# Mutating a nanobody against a phage cupin protein

The target is a cupin domain-containing protein from an uncultured Caudovirales phage, and the sequence used here may be just one domain of it. The site lies across several strands and loops, where acidic and basic side chains are mixed with aromatic ones.

The binder is a nanobody (VHH) of 116 residues. Every structure and binding outcome described here came from a computer prediction rather than a measurement.

Target sequence: MKKYKLSESGDRGWFIGAFDRAVWKTDQFEVAYMFNPKGDISPKHLHKVAKELSLIVSGHVIANGEHFTAGEIFEVMPGEELYCEYLEDTVTVCVKTPSILNDKYYI

Starting nanobody: QVQLVESGGGLVRTGGSLRLSCAASGSIYGKNSMKWYRQAPGLQREWIATIITKRYIDYASSVEGRFTGSRENEETVYLYLNNLEPEDTAVYYCEVSTDGTRRYYWGQGTQVTVSS

A model of the two together, with the target as the first chain:
């Protein structure tokens, strides 16, 4: 059994995917654990190729004007714009497929 | 292109304190993760802290309780080194990872020397 620490391994919360610091390397999908403090914003962006699912573990986010709290999931399709406002300290688990570099574009 | 400059290193006696700074410039888009590493002579580079936000900071067990990280903004982080020991002598490096590209940028390092 191997032990890893997300803060040492991974890339800004991403720990599975097609990048050097992944704990589990694969090009089929990426997985992240992310923390956003209350008042944080994810500026408007999109992914051209990957689909992204975001599960709210705890907290409260407004994604594209819609409210999400613990246990709720939002899906962002390729080319779909996303912007987020965090109303509380929020923990999310994110999954993107496929795992591809240079696919995130700020608008 | 991102450039990093570490500063604040120097010679200090055992038990002393220093504040290291890391300033990033250039094209930083979105959110980033800034990490501190150190490399003592003859040893491999050792991870010591990761600073994601002002309130999400984590440490290696070897420095927890003595070193404190902080983040001023997206371009600038600090590392407060307290109760320094000769074993803390090393070149201290800052690393930034840019959002979405997984490119890693390193500074030239700042020397910390702890004397008896």
């Amino acid at each position: 059994m191997k032990k890893y620490k997300l803060s040492e391994s991974g890339d800004r919360g991403w720990f599975i995917g097609a990048f050097d610091r992944a704990v589990w390397k694969t090009d089929q999908f990426e997985v992240a654990y992310m923390f956003n403090p209350k008042g944080d914003i994810s500026p408007k962006h999109l992914h051209k190729v990957a689909k992204e699912l975001s599960l709210i573990v705890s907290g409260h986010v407004i994604a594209n004007g819609e409210h999400f709290t613990a246990g709720e999931i939002f899906e962002v399709m390729p080319g779909e714009e996303l912007y987020c406002e965090y109303l509380e300290d929020t923990v999310t688990v994110c999954v993107k497929t496929p795992s591809i570099l240079n696919d995130k574009y700020y608008i | 292109q991102v450039q990093l400059v570490e500063s604040g290193g120097g010679l200090v006696r055992t038990g002393g304190s220093l504040r290291l700074s890391c300033a990033a410039s250039g094209s930083i888009y979105g959110k980033n993760s800034m990490k501190w590493y150190r490399q003592a002579p003859g040893l491999q580079r050792e991870w010591i802290a990761t600073i994601i936000t002002k309130r999400y900071i984590d440490y290696a067990s070897s420095v927890e309780g003595r070193f404190t990280g902080s983040r001023e903004n997206e371009e600038t982080v600090y590392l407060y080194l307290n109760n320094l020991e000769p074993e803390d002598t090393a070149v201290y490096y800052c690393e930034v990872s840019t959002d979405g590209t997984r490119r890693y940028y390193w500074g030239q390092g700042t020397q910390v020397t702890v004397s008896s």

Residues are numbered sequentially along each chain, not by an antibody numbering scheme. In the starting model, the nanobody's three binding loops, CDR1, CDR2 and CDR3, all touched the target, as did framework residue Trp47. Each step made one mutation in the current lead, meaning the best design up to that point, and was judged against it.

## Step 1: Glu95 to Ser

Predicted affinity for the Glu95 to Ser variant fell sharply. In the starting design, this CDR3 glutamate formed a salt bridge with the target's Arg21. With serine, the model could not place the nanobody reliably, so there were no new contacts to interpret.

Serine is short and neutral and cannot make that ion pair. The nanobody's own Lys35 also lay near Arg21, so removing the acid may have left two positive charges poorly compensated. The starting design remained the current lead.

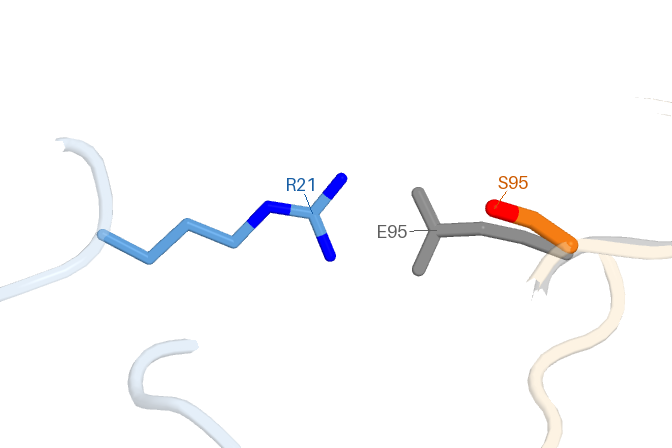
Glu95 to Ser beside target Arg21, laid onto the earlier design's pose, with the old side chain gray, the new one orange and target residues blue. In every panel, a dashed line is a polar contact in that particular model; the discussion ignores those that don't recur across predictions.

## Step 2: Gly100 to Val

Consider Gly100 to Val in CDR3, which improved predicted binding. The glycine had made a backbone-to-backbone hydrogen bond with the target's Asn102. Valine gave this up and rested against the target's Tyr106, as the neighboring nanobody residue Asp99 now did too. Elsewhere, the nanobody's Lys31 drew away from the like-charged target Arg12, while its Arg102 came near target Lys96.

Glycine has no side chain with which to cover an aromatic ring, so the added packing plausibly outweighed the lost bond. The Val100 variant became the current lead.

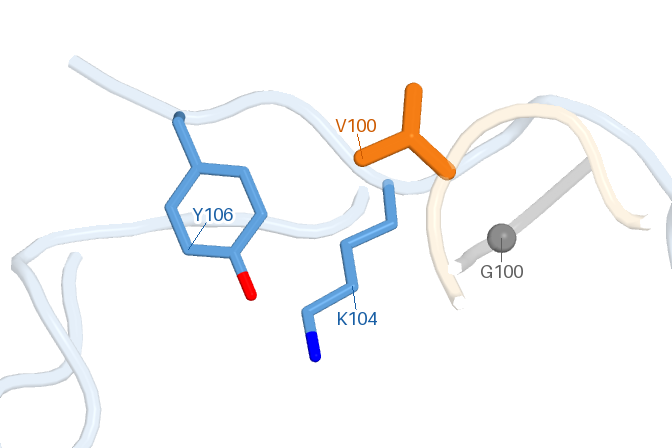
Gly100 to Val, shown with target Lys104 and Tyr106.

## Step 3: Arg55 to Lys

The Arg55 to Lys variant's predicted affinity stayed about level with the current lead. This CDR2 arginine formed a salt bridge with the target's Asp89. Lysine preserved the bridge and also lay against target Phe35 and Pro37, although the nanobody's Tyr104 lost its packing with target Asp11.

Either long, positive side chain apparently served as a partner for Asp89. With no clear gain, Arg55 was kept.

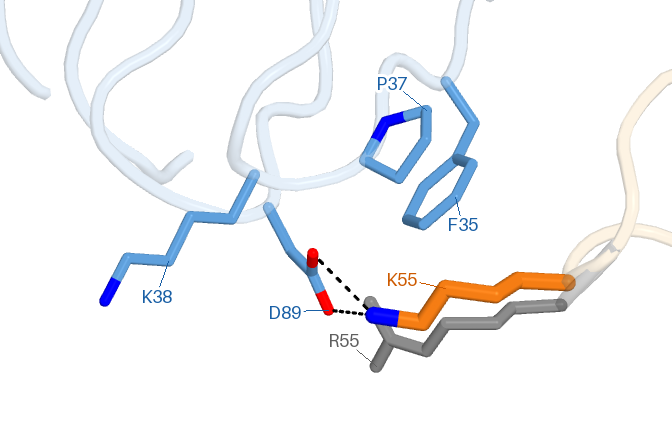
Arg55 to Lys, shown with target Phe35, Pro37, Lys38 and Asp89.

## Step 4: Tyr104 to Trp

Predicted affinity for the Tyr104 to Trp variant was essentially unchanged. The CDR3 tyrosine had hydrogen-bonded to the target's Asp11 and pressed against both Asp11 and Arg21. Tryptophan kept the packing but not the hydrogen bond, and the nanobody's Arg102 lost touch with target Trp14.

The broader ring may have offered enough surface to offset those losses, but no more. The current lead retained tyrosine.

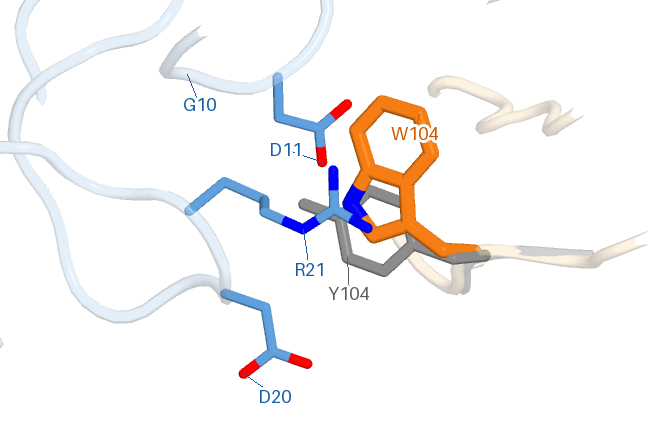
Tyr104 to Trp, shown with target Gly10, Asp11, Asp20 and Arg21.

## Step 5: Gly30 to Thr

Gly30 to Thr, in CDR1, tended to leave predicted binding alone. The glycine only grazed the target's Tyr106. Threonine reached target Pro43, and the nanobody's Arg55 settled against target Pro37.

A new contact does not guarantee a better design, and these may have been too peripheral to matter. Gly30 stayed.

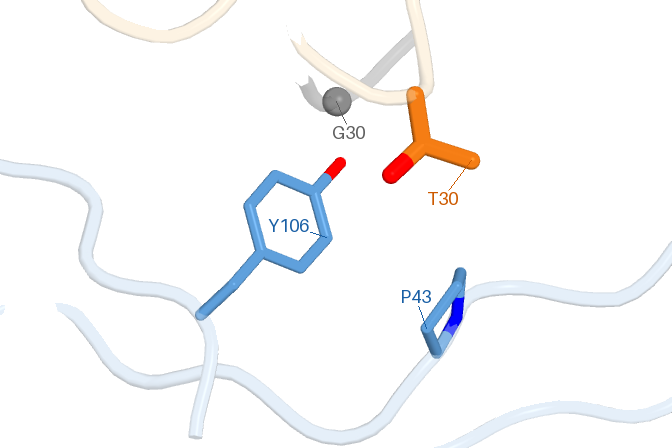
Gly30 to Thr, shown with target Pro43 and Tyr106.

## Step 6: Asp58 to Tyr

The Asp58 to Tyr variant's predicted affinity sank far below that of the current lead. This CDR2 aspartate had formed a salt bridge with the target's Lys5, while hydrogen-bonding to and nestling against target Ser7. The tyrosine variant gave no trustworthy model of the complex.

Tyrosine removed the negative charge and put a bulky ring where a small side chain had fitted. Either change could have been responsible, and this step could not separate them. The mutation was dropped.

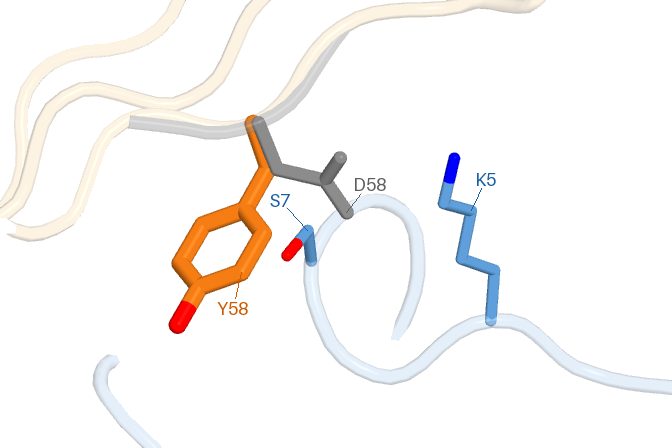
Asp58 to Tyr, laid onto the earlier design's pose, with target Lys5 and Ser7.

## Step 7: Glu95 to Tyr

Predicted affinity for the Glu95 to Tyr variant dropped steeply. The glutamate's salt bridge to target Arg21 was no longer possible, and the model could not settle on a bound arrangement.

An aromatic ring can stack against arginine, but there was no sign that this helped here. Small serine and large tyrosine had both fared badly, which pointed to the missing charge as the common cause. The current lead kept Glu95.

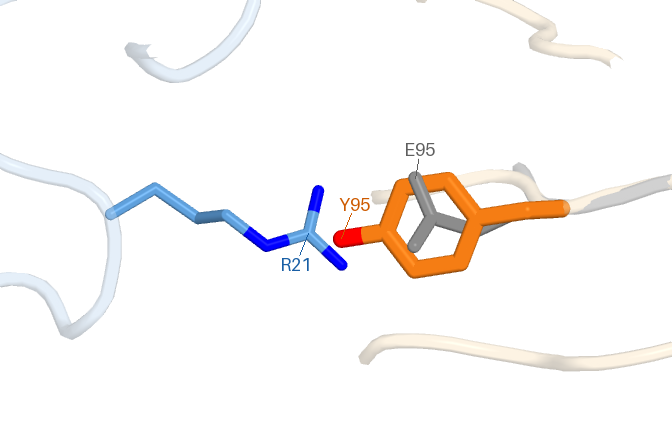
Glu95 to Tyr, laid onto the earlier design's pose, with target Arg21.

## Step 8: Arg102 to Lys

Consider Arg102 to Lys, which weakened predicted binding. This CDR3 arginine bridged the target's Asp11 and Glu30 and lay against its Trp14 and Phe19, with the positive target residues Arg12 and Lys96 nearby. Lysine held on to Glu30 and Phe19, touched target Leu101 and remained near Lys96, but lost Asp11 and Trp14. The nanobody's Tyr104 also lost its hydrogen bond to Asp11, while its Lys31 regained contact with Arg12.

Arginine's flat, branched guanidinium group can span two acids and lie against aromatic rings. Lysine's compact amine probably could not do all of that, despite carrying the same charge. Arg102 was retained.

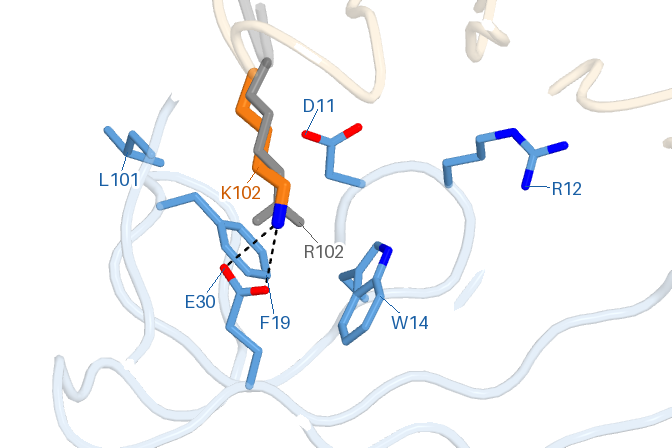
Arg102 to Lys, shown with target Asp11, Arg12, Trp14, Phe19, Glu30 and Leu101.

## Step 9: Asp58 to Ser

The Asp58 to Ser variant's predicted affinity slipped below the current lead's. Serine lost the salt bridge to target Lys5 and the hydrogen bond to target Ser7, which it now only brushed. The loosening spread: the nanobody's Trp47 and Tyr59 lost their contacts with Lys5, and its Lys35 lost a hydrogen bond to the backbone of target Gly10.

Since even a small replacement did harm, bulk alone was unlikely to explain the tyrosine result. The aspartate seemed to hold this target loop in place for its neighbors, and it was kept.

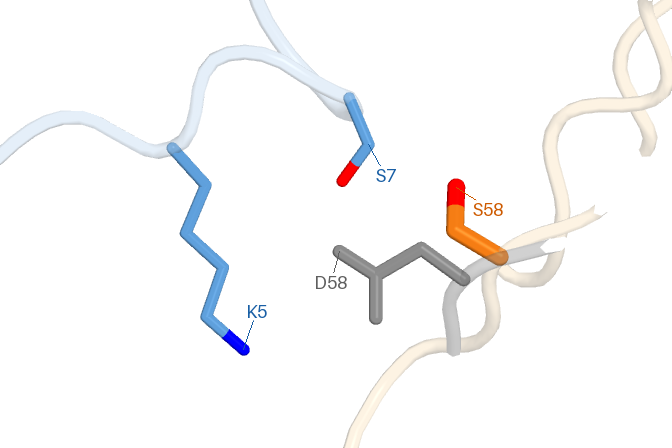
Asp58 to Ser, shown with target Lys5 and Ser7.

## Step 10: Val100 to Thr

Predicted affinity for the Val100 to Thr variant stayed about the same. Threonine sat against the target's Tyr106 just as valine had.

The two side chains have nearly the same branched shape, with a hydroxyl in threonine replacing a methyl. This suggested that the benefit over glycine owed more to shape than to a strictly nonpolar surface. Val100 remained in the current lead.

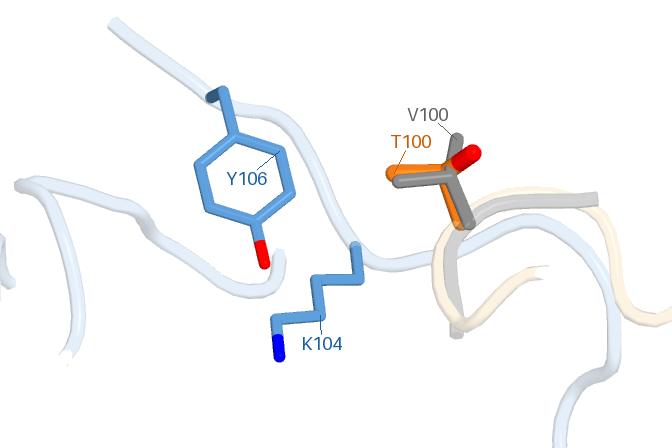
Val100 to Thr, shown with target Lys104 and Tyr106.

## Step 11: Arg55 to Phe

Arg55 to Phe made predicted binding worse. The arginine's salt bridge with target Asp89 disappeared, and phenylalanine found no consistent partner on the target.

Although hydrophobic target residues lay nearby, the ring did not make use of them. Together with the tolerated lysine, this implied that the position needed a flexible side chain with a positive tip. Arg55 stayed.

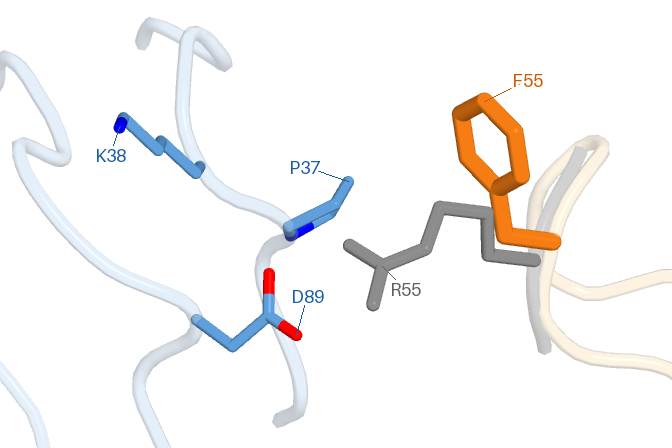
Arg55 to Phe, shown with target Pro37, Lys38 and Asp89.

## Step 12: Glu95 to Asp

The Glu95 to Asp variant's predicted affinity rose above that of the current lead. Aspartate formed a salt bridge with the target's Arg21, as glutamate had, so the contacts alone did not explain the gain.

Aspartate is shorter by one methylene group and may have held the charge in a better position, with less flexibility to lose on binding. Unlike serine and tyrosine, it preserved the acid. The design carrying Val100 and Asp95 became the current lead.

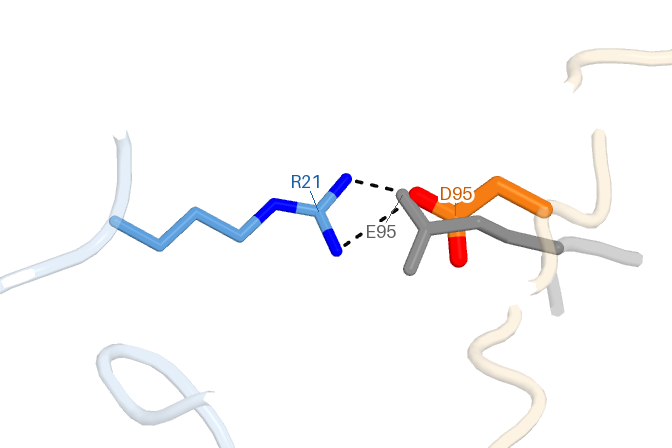
Glu95 to Asp, shown with target Arg21.

## Step 13: Tyr104 to Trp, with Asp95 present

Predicted affinity for the Tyr104 to Trp variant went up. In the Asp95 design, tyrosine rested against the target's Arg21 but no longer engaged target Asp11. Tryptophan lay against both.

In step 4, this same mutation had cost a hydrogen bond and made little difference. Now that bond was already absent, so the larger ring could add contact without the same sacrifice. This likely explained the difference, and it showed why a neutral mutation can deserve another look after a nearby change. Trp104 joined Val100 and Asp95 in the current lead.

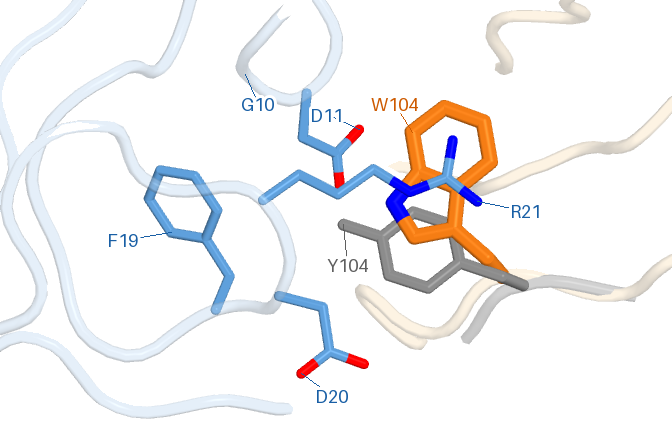
Tyr104 to Trp, shown with target Gly10, Asp11, Phe19, Asp20 and Arg21.

## Step 14: Asn32 to Arg

Consider Asn32 to Arg in CDR1, which reduced predicted binding. The asparagine had made only glancing contact with the target's Arg12. The new residue formed a backbone hydrogen bond with Arg12, and the nanobody's Trp104 gained a hydrogen bond to target Asp11.

Those additions did not account for the decline. Placing another positive charge in the neighborhood of Arg12 might have carried a cost, but that remained a guess. Asn32 was kept.

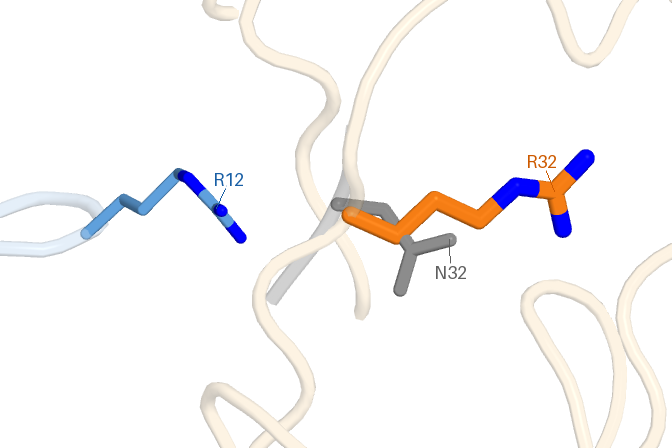
Asn32 to Arg, shown with target Arg12.

## Step 15: Arg103 to Lys

The Arg103 to Lys variant's predicted affinity was on a par with the current lead's. Neither side chain at this CDR3 position made lasting contact with the target.

The same swap had hurt next door at position 102, where arginine was closely engaged. Here there was apparently little to lose or gain, and Arg103 was left in place.

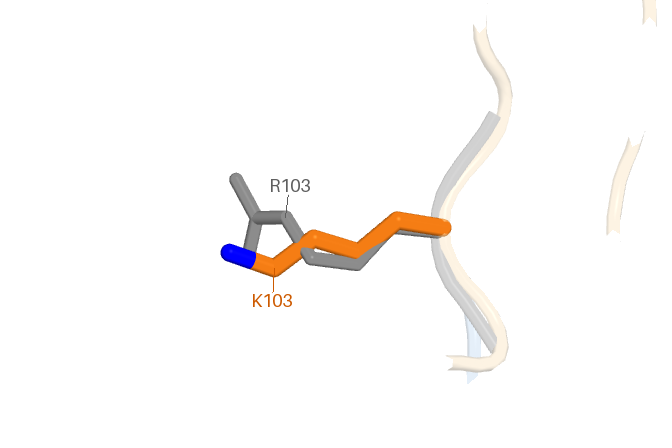
Arg103 to Lys, with no target residue close enough to be drawn.

## Step 16: Gly30 to Asn

Predicted affinity for the Gly30 to Asn variant went down. Glycine had skimmed the target's Tyr106, and asparagine made only faint contact with that residue and target Pro43.

Threonine had been tolerated here in an earlier lead, so glycine did not appear essential. Asparagine may have brought a polar group to the interface without finding it a partner, though the contacts left the cause unclear. The mutation was not carried forward.

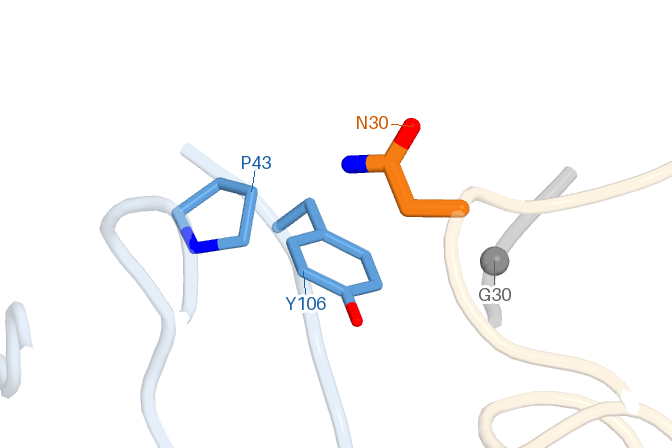
Gly30 to Asn, shown with target Pro43 and Tyr106.

## The final design

The best design overall carried three mutations, all in CDR3: Glu95 to Asp, Gly100 to Val and Tyr104 to Trp. Its predicted binding was far better than that of the starting nanobody, and its interface was modelled with confidence.

Final nanobody: QVQLVESGGGLVRTGGSLRLSCAASGSIYGKNSMKWYRQAPGLQREWIATIITKRYIDYASSVEGRFTGSRENEETVYLYLNNLEPEDTAVYYCDVSTDVTRRWYWGQGTQVTVSS

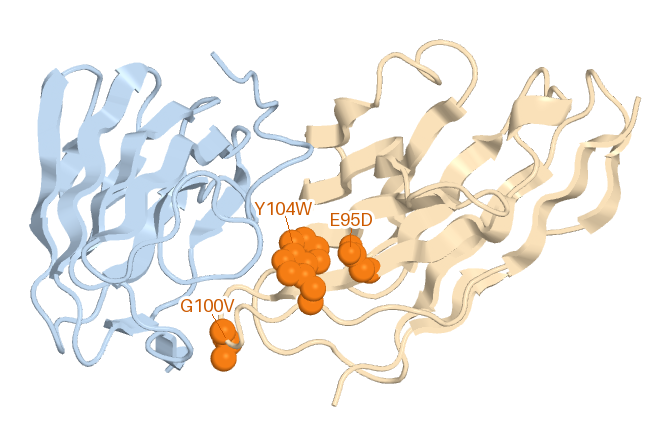
The whole final complex, with the target pale blue, the nanobody pale orange and the side chains that differ from the start as orange spheres.

## What this target wants from a binder

Above all, the predictions favored well-placed charges. The nanobody needed an acid at position 95 facing target Arg21, with aspartate preferred to glutamate, and aspartate at 58 facing target Lys5 and Ser7. Arginine suited position 102, where it spanned target Asp11 and Glu30, whereas either arginine or lysine served at 55 opposite target Asp89.

Around these anchors, the models favored a small branched residue, valine or threonine, at 100 against target Tyr106. Tryptophan was preferred at 104 against target Asp11 and Arg21, but only once Asp95 was present. The nanobody's Lys31, Trp47, Tyr56 and Asp99 also contributed contacts, though their importance was not tested.

The predictions argued against neutral replacements at nanobody positions 55, 58 and 95, lysine at 102, arginine at 32 and asparagine at 30. Threonine at 30 and lysine at 103 were tolerated but offered no predicted advantage.